The target was ferrous iron transport protein A from Oscillospiraceae.

Target sequence: MSLISLNTLAVGEKAYVSKLGFGAKDRRRMQDIGLIDGTRVECLGKAISGDPAAYLIRGAVIALRSEDAAKIAVSKI

Starting minibinder sequence: EADIYLKPAELVDENKVYAEDGSLTLEELKRLFPDEFLFFERFLKEGTVLVFYYRDKDGSIWWVEIRKIDGKLYVTVFERIR

This is the structural model for those sequences.
Amino acid sequence: MSLISLNTLAVGEKAYVSKLGFGAKDRRRMQDIGLIDGTRVECLGKAISGDPAAYLIRGAVIALRSEDAAKIAVSKI
Amino acid sequence: EADIYLKPAELVDENKVYAEDGSLTLEELKRLFPDEFLFFERFLKEGTVLVFYYRDKDGSIWWVEIRKIDGKLYVTVFERIR
């Protein structure tokens, strides 16, 4: 299984979430919105500067800067 | 022993920025979160939640969730992460 960092996902690309590299507080919030192993994520768009980017996770859209998105390991579909 | 079913609005209510029914206008959201505005309009859809980190002037980092319900906007979570 090949894992990439979420911040490398291009607009329109989809992946499955594998692993989170956040501390306990962030991890709990990420998990509450569905950022858990096996959940599909899609990159919806990126700001003009390339940062932050918007990701669709079930019914939530999370905006993450590249440094935070890089802490999420995903498997590209 | 502890109340584990806290609604997000109840957690955020200490500094009210809401209309009388608890909702916010898009202009009020732009004022509260000026750096995040470009993503608000693009991704604010009925029945979805918009999630982002907010960095306050004192350096604190907050987890923010905004929902659109029946055409109105709500900050449903505003919680300090750091």

All structures and binding outcomes described here came from computation, and none was measured.

The first variant was p.Leu50Glu/p.Phe52Tyr, in the binder's first strand. Leu50 had packed against target Val61, and Phe52 had grazed target Ala63. Predicted binding was greatly reduced, and the starting design remained the incumbent. No reliable complex emerged. A carboxylate beside a hydrophobic valine may have been costly, although the two substitutions were not separated.

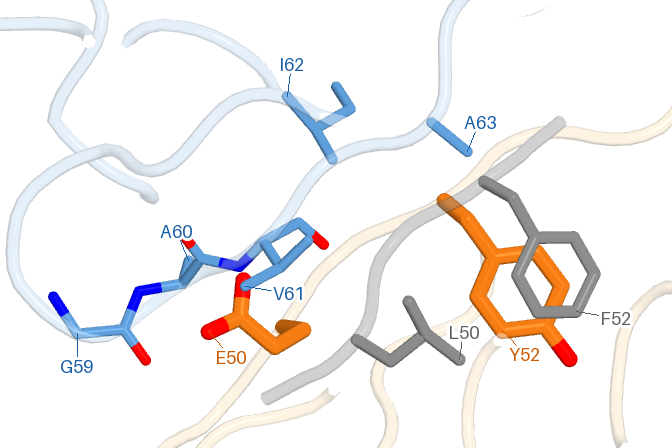
Substitutions p.Leu50Glu/p.Phe52Tyr, overlaid on the incumbent's pose near target Val61 and Ala63, with old side chains gray, new ones orange and target residues blue. Throughout, dashed lines are the polar contacts of just the one model drawn; the description keeps to bonds found in a majority of the models.

Variant p.Val51Tyr/p.Trp63Gln/p.Glu79Tyr altered all three binder strands. Val51 had formed backbone hydrogen bonds with target Val61 and Ala63 and contacted Ile33 and Ile62. Trp63 had covered target Arg29, Met30, Ile33 and Ile62, while Glu79 had formed salt bridges with target Arg28 and Arg29. Predicted binding was sharply reduced, and the binder could not be placed with confidence. Crowding at the strand pairing, lost hydrophobic cover and lost charge pairing were all plausible causes.

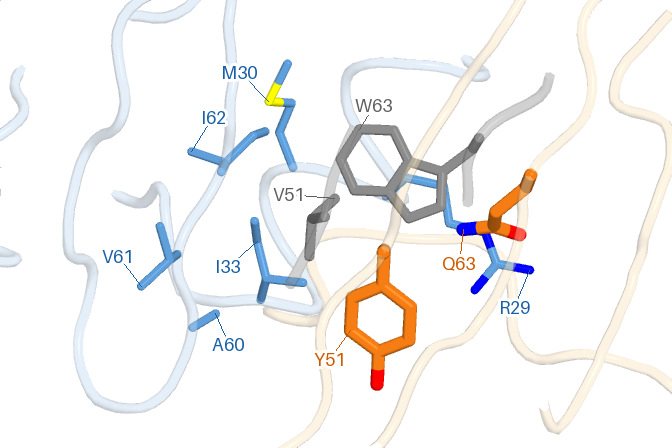
Substitutions p.Val51Tyr/p.Trp63Gln, overlaid on the incumbent's pose beside target Met30, Ile33 and Ile62.

In p.Tyr53Arg/p.Val77Tyr, the first-strand Tyr53 had hydrogen-bonded to target Asp26 and packed against Met30, Leu64 and Asp68; the third-strand Val77 had only brushed target Arg29. This pair reduced predicted binding. Arg53 formed salt bridges with both aspartates, but lost the methionine and leucine contacts and approached the like-charged target Lys71. Tyr77 hydrogen-bonded to target Arg29. The new polar contacts apparently did not make up for the lost packing.

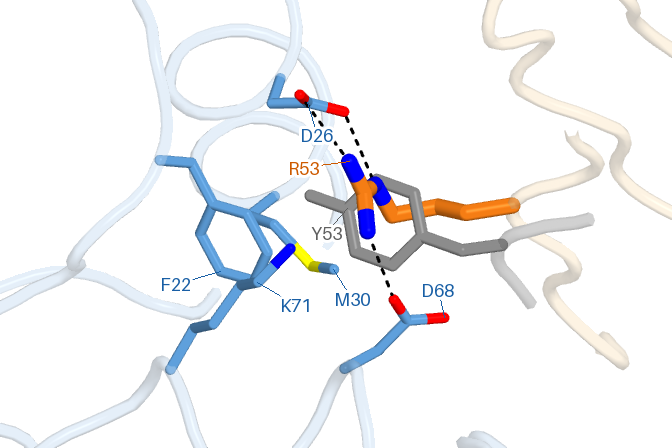
Substitution p.Tyr53Arg near target Asp26, Met30, Asp68 and Lys71, with the old binder overlaid on the new pose.

Variant p.Phe52Asn/p.Glu65Ser replaced two lightly engaged residues: Phe52, beside target Ala63, and the second-strand Glu65, at the edge of target Arg29 and Ile33. Predicted binding was much reduced, with no dependable binding pose. Such faint original contacts did not explain the loss.

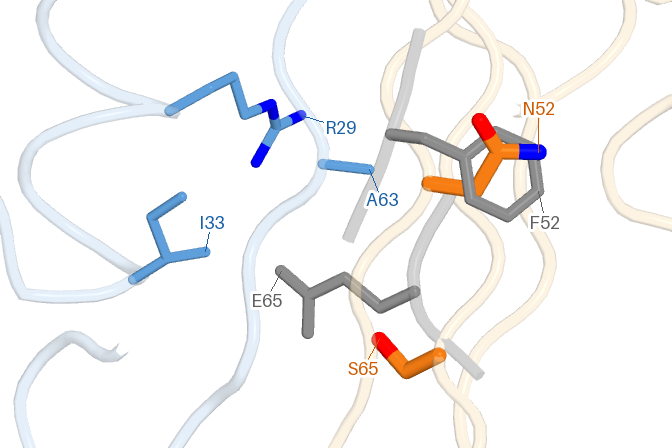
Substitutions p.Phe52Asn/p.Glu65Ser with target Arg29, Ile33 and Ala63.

Next, p.Tyr53Lys/p.Glu65Trp removed the tyrosine lying among target Asp26, Met30, Leu64 and Asp68, along with the glutamate near target Arg29 and Ile33. A large reduction in predicted binding followed. Lys53 paired with the aspartates but left the hydrophobic residues and sat near target Lys71. Trp65 packed on target Arg29 and Ile33, while binder Trp63 lost target Ile33 and Ile62, suggesting that the new ring displaced existing packing.

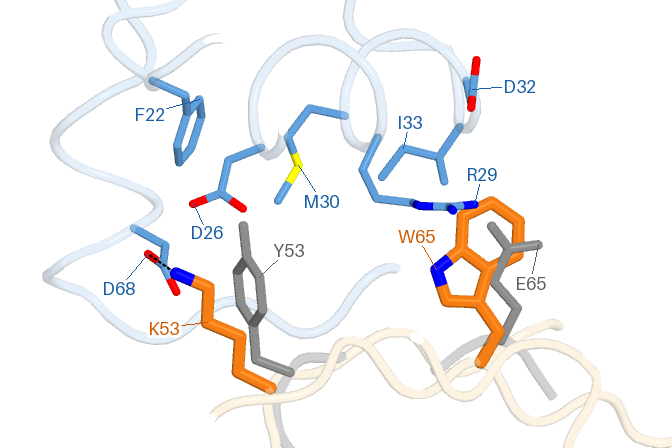
Substitutions p.Tyr53Lys/p.Glu65Trp with target Asp26, Arg29, Met30, Ile33 and Asp68.

Variant p.Val49His/p.Trp63Met changed the first-strand Val49, which had contacted target Ala60 and formed backbone hydrogen bonds with Gly59 and Val61, and Trp63, which had lain over target Arg29, Met30, Ile33 and Ile62. Predicted binding was strongly reduced, and the model settled on no trustworthy arrangement. Histidine favors strands less than valine does, and methionine offers less surface than tryptophan; either could have mattered.

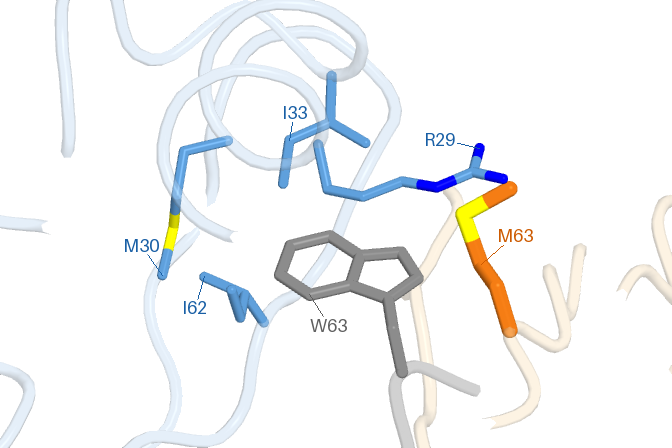
Substitution p.Trp63Met, overlaid on the incumbent's pose against target Arg29, Met30, Ile33 and Ile62.

In p.Trp63Met/p.Glu65Asn, the same tryptophan substitution accompanied a change to the glutamate bordering target Arg29 and Ile33. Predicted binding was again greatly reduced, and the pose was uncertain. Loss of the broad indole ring was a likely shared cause, although every substitution of binder Glu65 had also coincided with a large reduction.

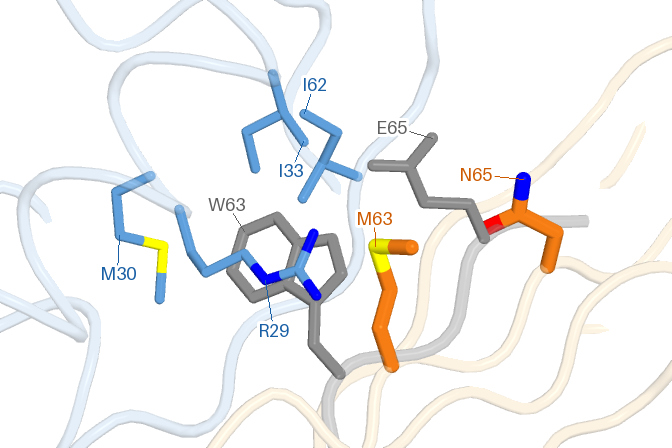
Substitutions p.Trp63Met/p.Glu65Asn with target Arg29, Met30, Ile33 and Ile62.

Variant p.Phe52His/p.Ile81Met replaced the ring skimming target Ala63 and a third-strand isoleucine resting on target Lys25. Predicted binding was improved, and this variant became the incumbent. His52 still made only marginal contact, whereas Met81 extended across target Lys25, Asp26 and Arg29. Binder Tyr53 gained packing with target Phe22 and a backbone hydrogen bond to Ala63. The flexible methionine may have followed the target helix better, but its contribution was not isolated.

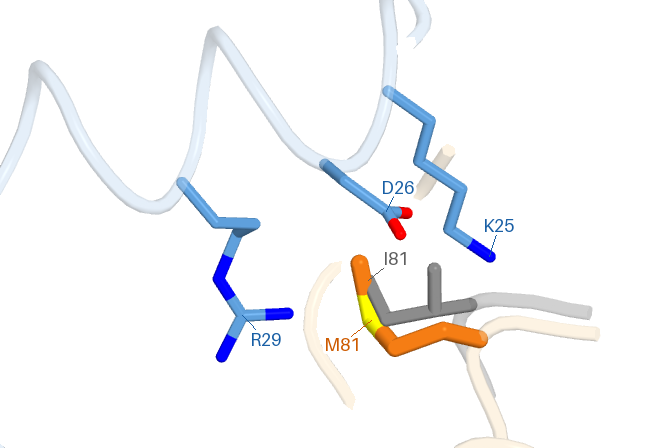
Substitution p.Ile81Met beside target Lys25, Asp26 and Arg29.

On this background, p.Tyr53Glu/p.Arg55Gln/p.Glu79Tyr changed the tyrosine now touching target Phe22 as well as Asp26, Met30, Leu64 and Asp68. Arg55 had no consistent target partner, and Glu79 had paired with target Lys25 and Arg29. The variant had greatly reduced predicted binding and no credible docked structure. Glu53 would have brought negative charge between the target's aspartates, and Tyr79 could not have kept the salt bridges.

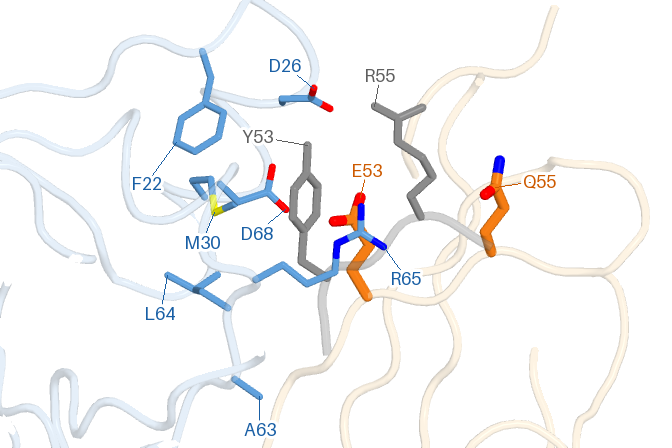
Substitutions p.Tyr53Glu/p.Arg55Gln with target Phe22, Asp26, Met30, Arg65 and Asp68.

Variant p.Phe43Met/p.His52Tyr altered Phe43, which had packed from the binder's second helix onto target Leu44 and Ala54, and His52, just within reach of target Ala63. It improved predicted binding and was carried forward. Met43 preserved the phenylalanine's contacts. Tyr52 packed against target Pro52 and Ala63 and hydrogen-bonded to Arg65, and this target arginine also gained contacts with binder Glu36 and Arg55. The longer, hydroxyl-bearing ring probably contributed. Its success here also suggested that p.Leu50Glu had been the liability in the first variant, although the backgrounds differed.

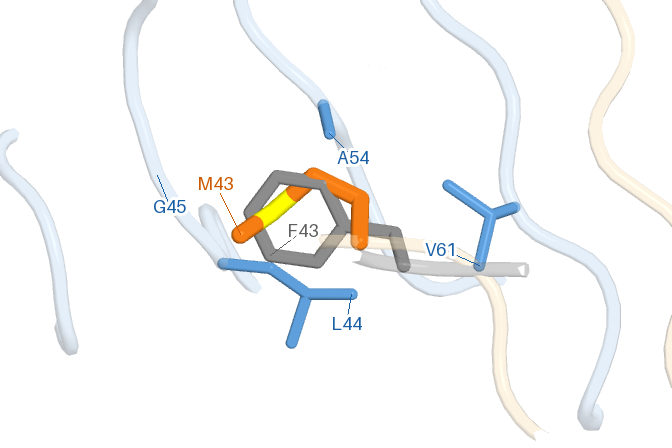
Substitution p.Phe43Met with target Leu44, Gly45, Ala54 and Val61.

With p.Tyr53Lys/p.Arg55Lys, lysines replaced the tyrosine packed on target Phe22, Met30 and Leu64 and an arginine that had a backbone hydrogen bond with target Arg65. Predicted binding was heavily reduced. Lys53 formed salt bridges with target Asp26 and Asp68 but lost the hydrophobic contacts, and Lys55 found no stable partner. Charge complementarity again seemed a poor replacement for the ring.

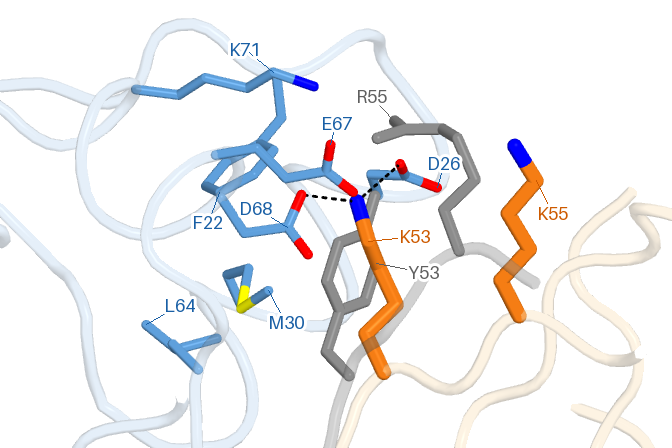
Substitutions p.Tyr53Lys/p.Arg55Lys with target Phe22, Asp26, Met30, Leu64 and Asp68.

Variant p.Met43Gln/p.Arg82Lys changed the methionine on target Leu44 and Ala54 and the terminal arginine, which had formed a salt bridge with target Asp26. The result was a steep reduction in predicted binding, without a well-defined complex. Because lysine retained the charge, the polar glutamine on a hydrophobic patch was the more likely cause.

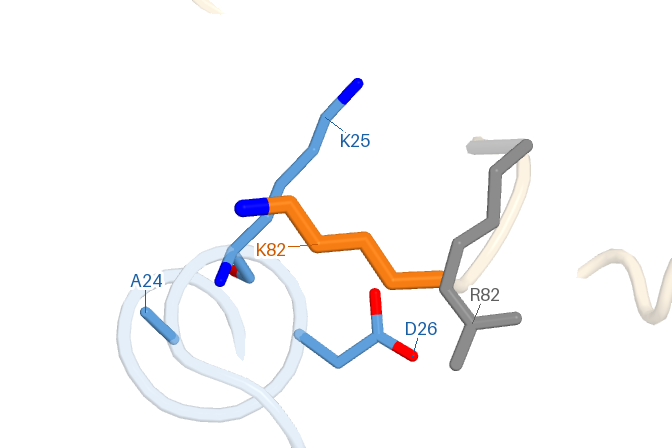
Substitution p.Arg82Lys, overlaid on the incumbent's pose near target Lys25 and Asp26.

In p.Thr48Ser/p.Trp63Ile, the loop residue Thr48 had lightly touched target Gly59, and Trp63 had packed on target Arg29, Met30 and Ile33. Predicted binding was reduced. Neither replacement kept a lasting target contact, and binder Val49 lost its backbone hydrogen bond to target Val61. Isoleucine, though hydrophobic, was probably too short to reach the target helix.

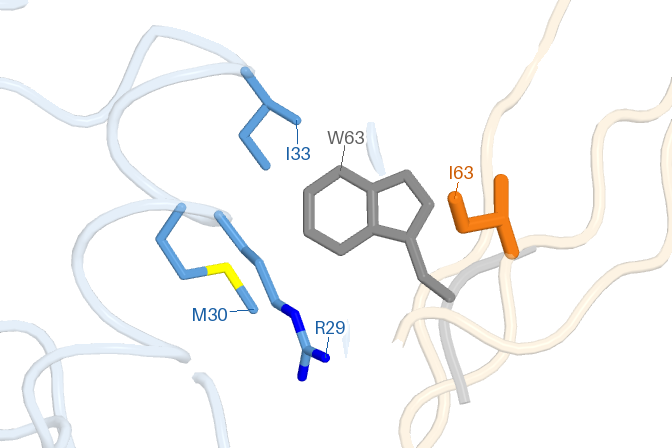
Substitution p.Trp63Ile facing target Arg29, Met30 and Ile33.

Variant p.Val49Ala/p.Met81Leu replaced Val49, which had contacted target Ala60 and paired with the Val61 backbone, and Met81, which had lain along target Lys25, Asp26 and Arg29. These substitutions reduced predicted binding. Ala49 and Leu81 kept only glancing contacts, and the backbone hydrogen bonds at both sites disappeared. Alanine's weaker strand preference and leucine's shorter reach may each have contributed.

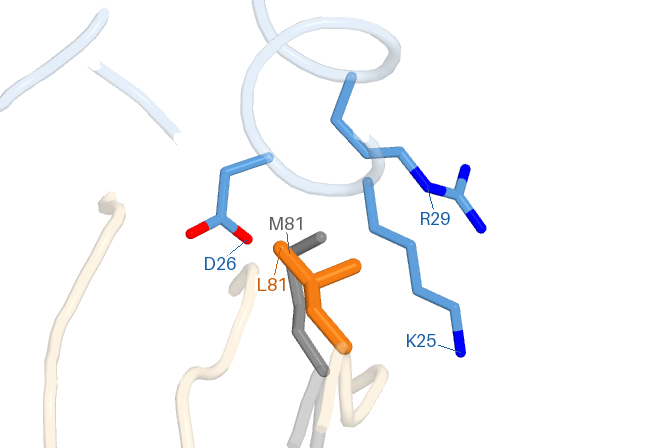
Substitution p.Met81Leu beside target Lys25, Asp26 and Arg29.

Variant p.Val51Tyr/p.Tyr53Gln altered two residues paired with the target's backbone: Val51, which had packed on target Ile62, and Tyr53, which had spanned target Phe22, Asp26, Met30, Leu64 and Asp68. Predicted binding was reduced by a wide margin. Tyr51 kept its backbone hydrogen bonds and added target Ile33 and Ala60, but Gln53 contacted only target Asp68, and binder Met81 lost target Lys25. Vacating the tyrosine's site probably outweighed the added packing.

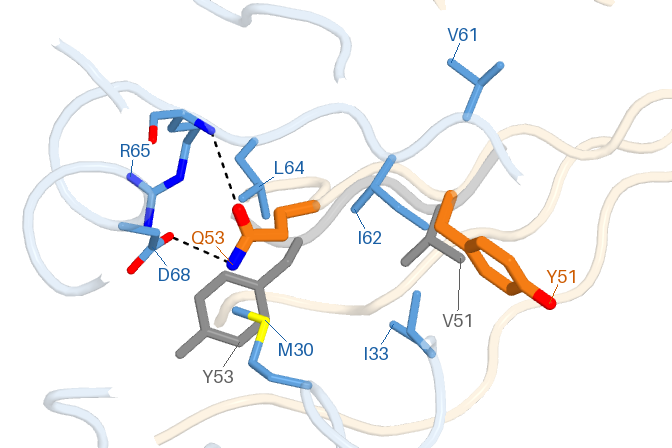
Substitutions p.Val51Tyr/p.Tyr53Gln with target Met30, Ile33, Ile62, Leu64 and Asp68.

In p.Thr48Tyr/p.Leu50Tyr, aromatic rings replaced the threonine near target Gly59 and the leucine on target Val61. Predicted binding was greatly reduced, and no convincing pose was obtained. The added bulk may have obstructed the close approach of the binder and target strands.

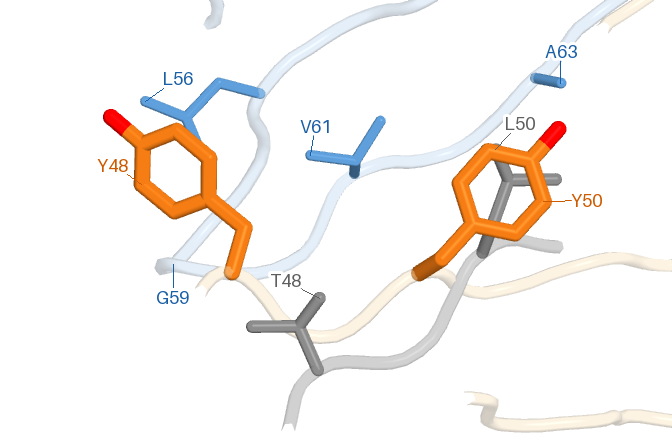
Substitutions p.Thr48Tyr/p.Leu50Tyr with target Leu56, Gly59, Val61 and Ala63.

Variant p.Phe39Leu/p.Gly47Asn/p.Leu50Val changed the second-helix Phe39, which had covered target Gly45 to Ala47 and Pro52 to Ala54; the loop residue Gly47, which had no persistent contact; and Leu50, on target Val61. Predicted binding was improved, making this the incumbent. Leu39 kept its predecessor's contacts except target Ala53. Asn47, Val50 and Met43 all packed on target Val61, and binder Phe40 reached target Ala63. Smaller side chains at binder positions 39 and 50 may have let the helix settle closer, although no single substitution could be credited.

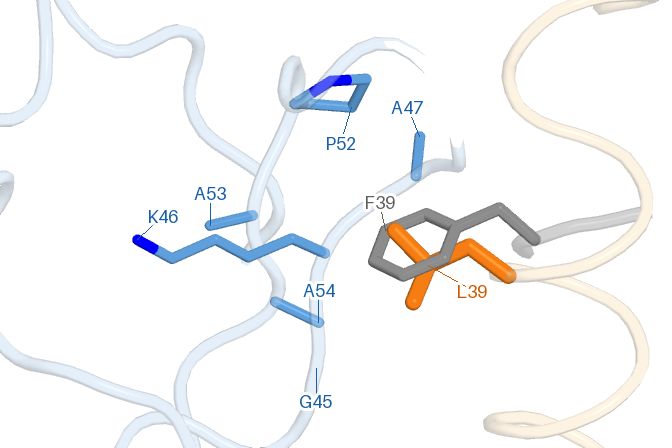
Substitution p.Phe39Leu with target Gly45, Lys46, Ala47, Pro52, Ala53 and Ala54.

This variant was the best overall. It differed from the starting design by p.Phe39Leu/p.Phe43Met/p.Gly47Asn/p.Leu50Val/p.Phe52Tyr/p.Ile81Met and had greatly improved predicted binding, with a confidently modelled interface.

Final minibinder sequence: EADIYLKPAELVDENKVYAEDGSLTLEELKRLFPDEFLLFERMLKENTVVVYYYRDKDGSIWWVEIRKIDGKLYVTVFERMR

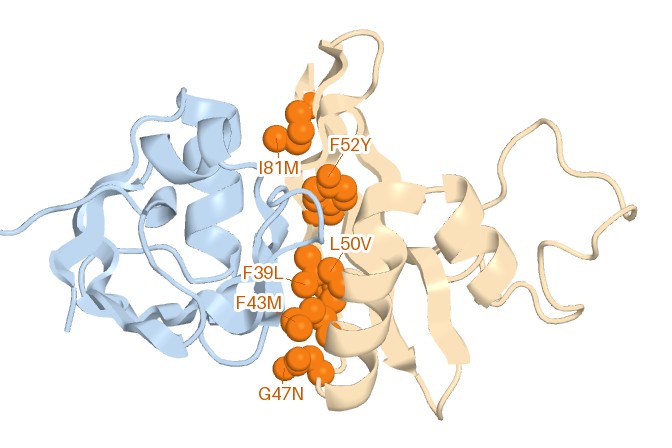
The final complex, with the target pale blue, the binder pale orange and side chains differing from the start shown as orange spheres.

Overall, the predictions favored a binder strand paired, through positions 49, 51 and 53, with the backbone of target Val61 and Ala63, with compact valines at 49 to 51. Beside it, they favored large aromatics: Tyr53 among target Phe22, Asp26, Met30 and Leu64, Trp63 over target Arg29, Met30 and Ile33, and Tyr52 on target Pro52 and Ala63. Medium-sized hydrophobic residues, Leu39 and Met43, suited the target surface around Leu44, Ala47 and Ala54, while Asn47 joined the packing on target Val61. At the rim, the preferred design had a flexible Met81 along target Lys25 to Arg29, Glu79 paired with target Arg29, Arg82 with target Asp26, and Arg55 with target Glu67 and Asp68.

The predictions disfavored variants that traded binder Tyr53 for a charged or amide side chain, even when salt bridges formed, or that shrank Trp63. They also went against those with glutamate or tyrosine at binder position 50, tyrosine at 51 or 79, glutamine at 43, or any tested replacement of Val49 or Glu65. Because substitutions were always combined, these single-position preferences remained inferences.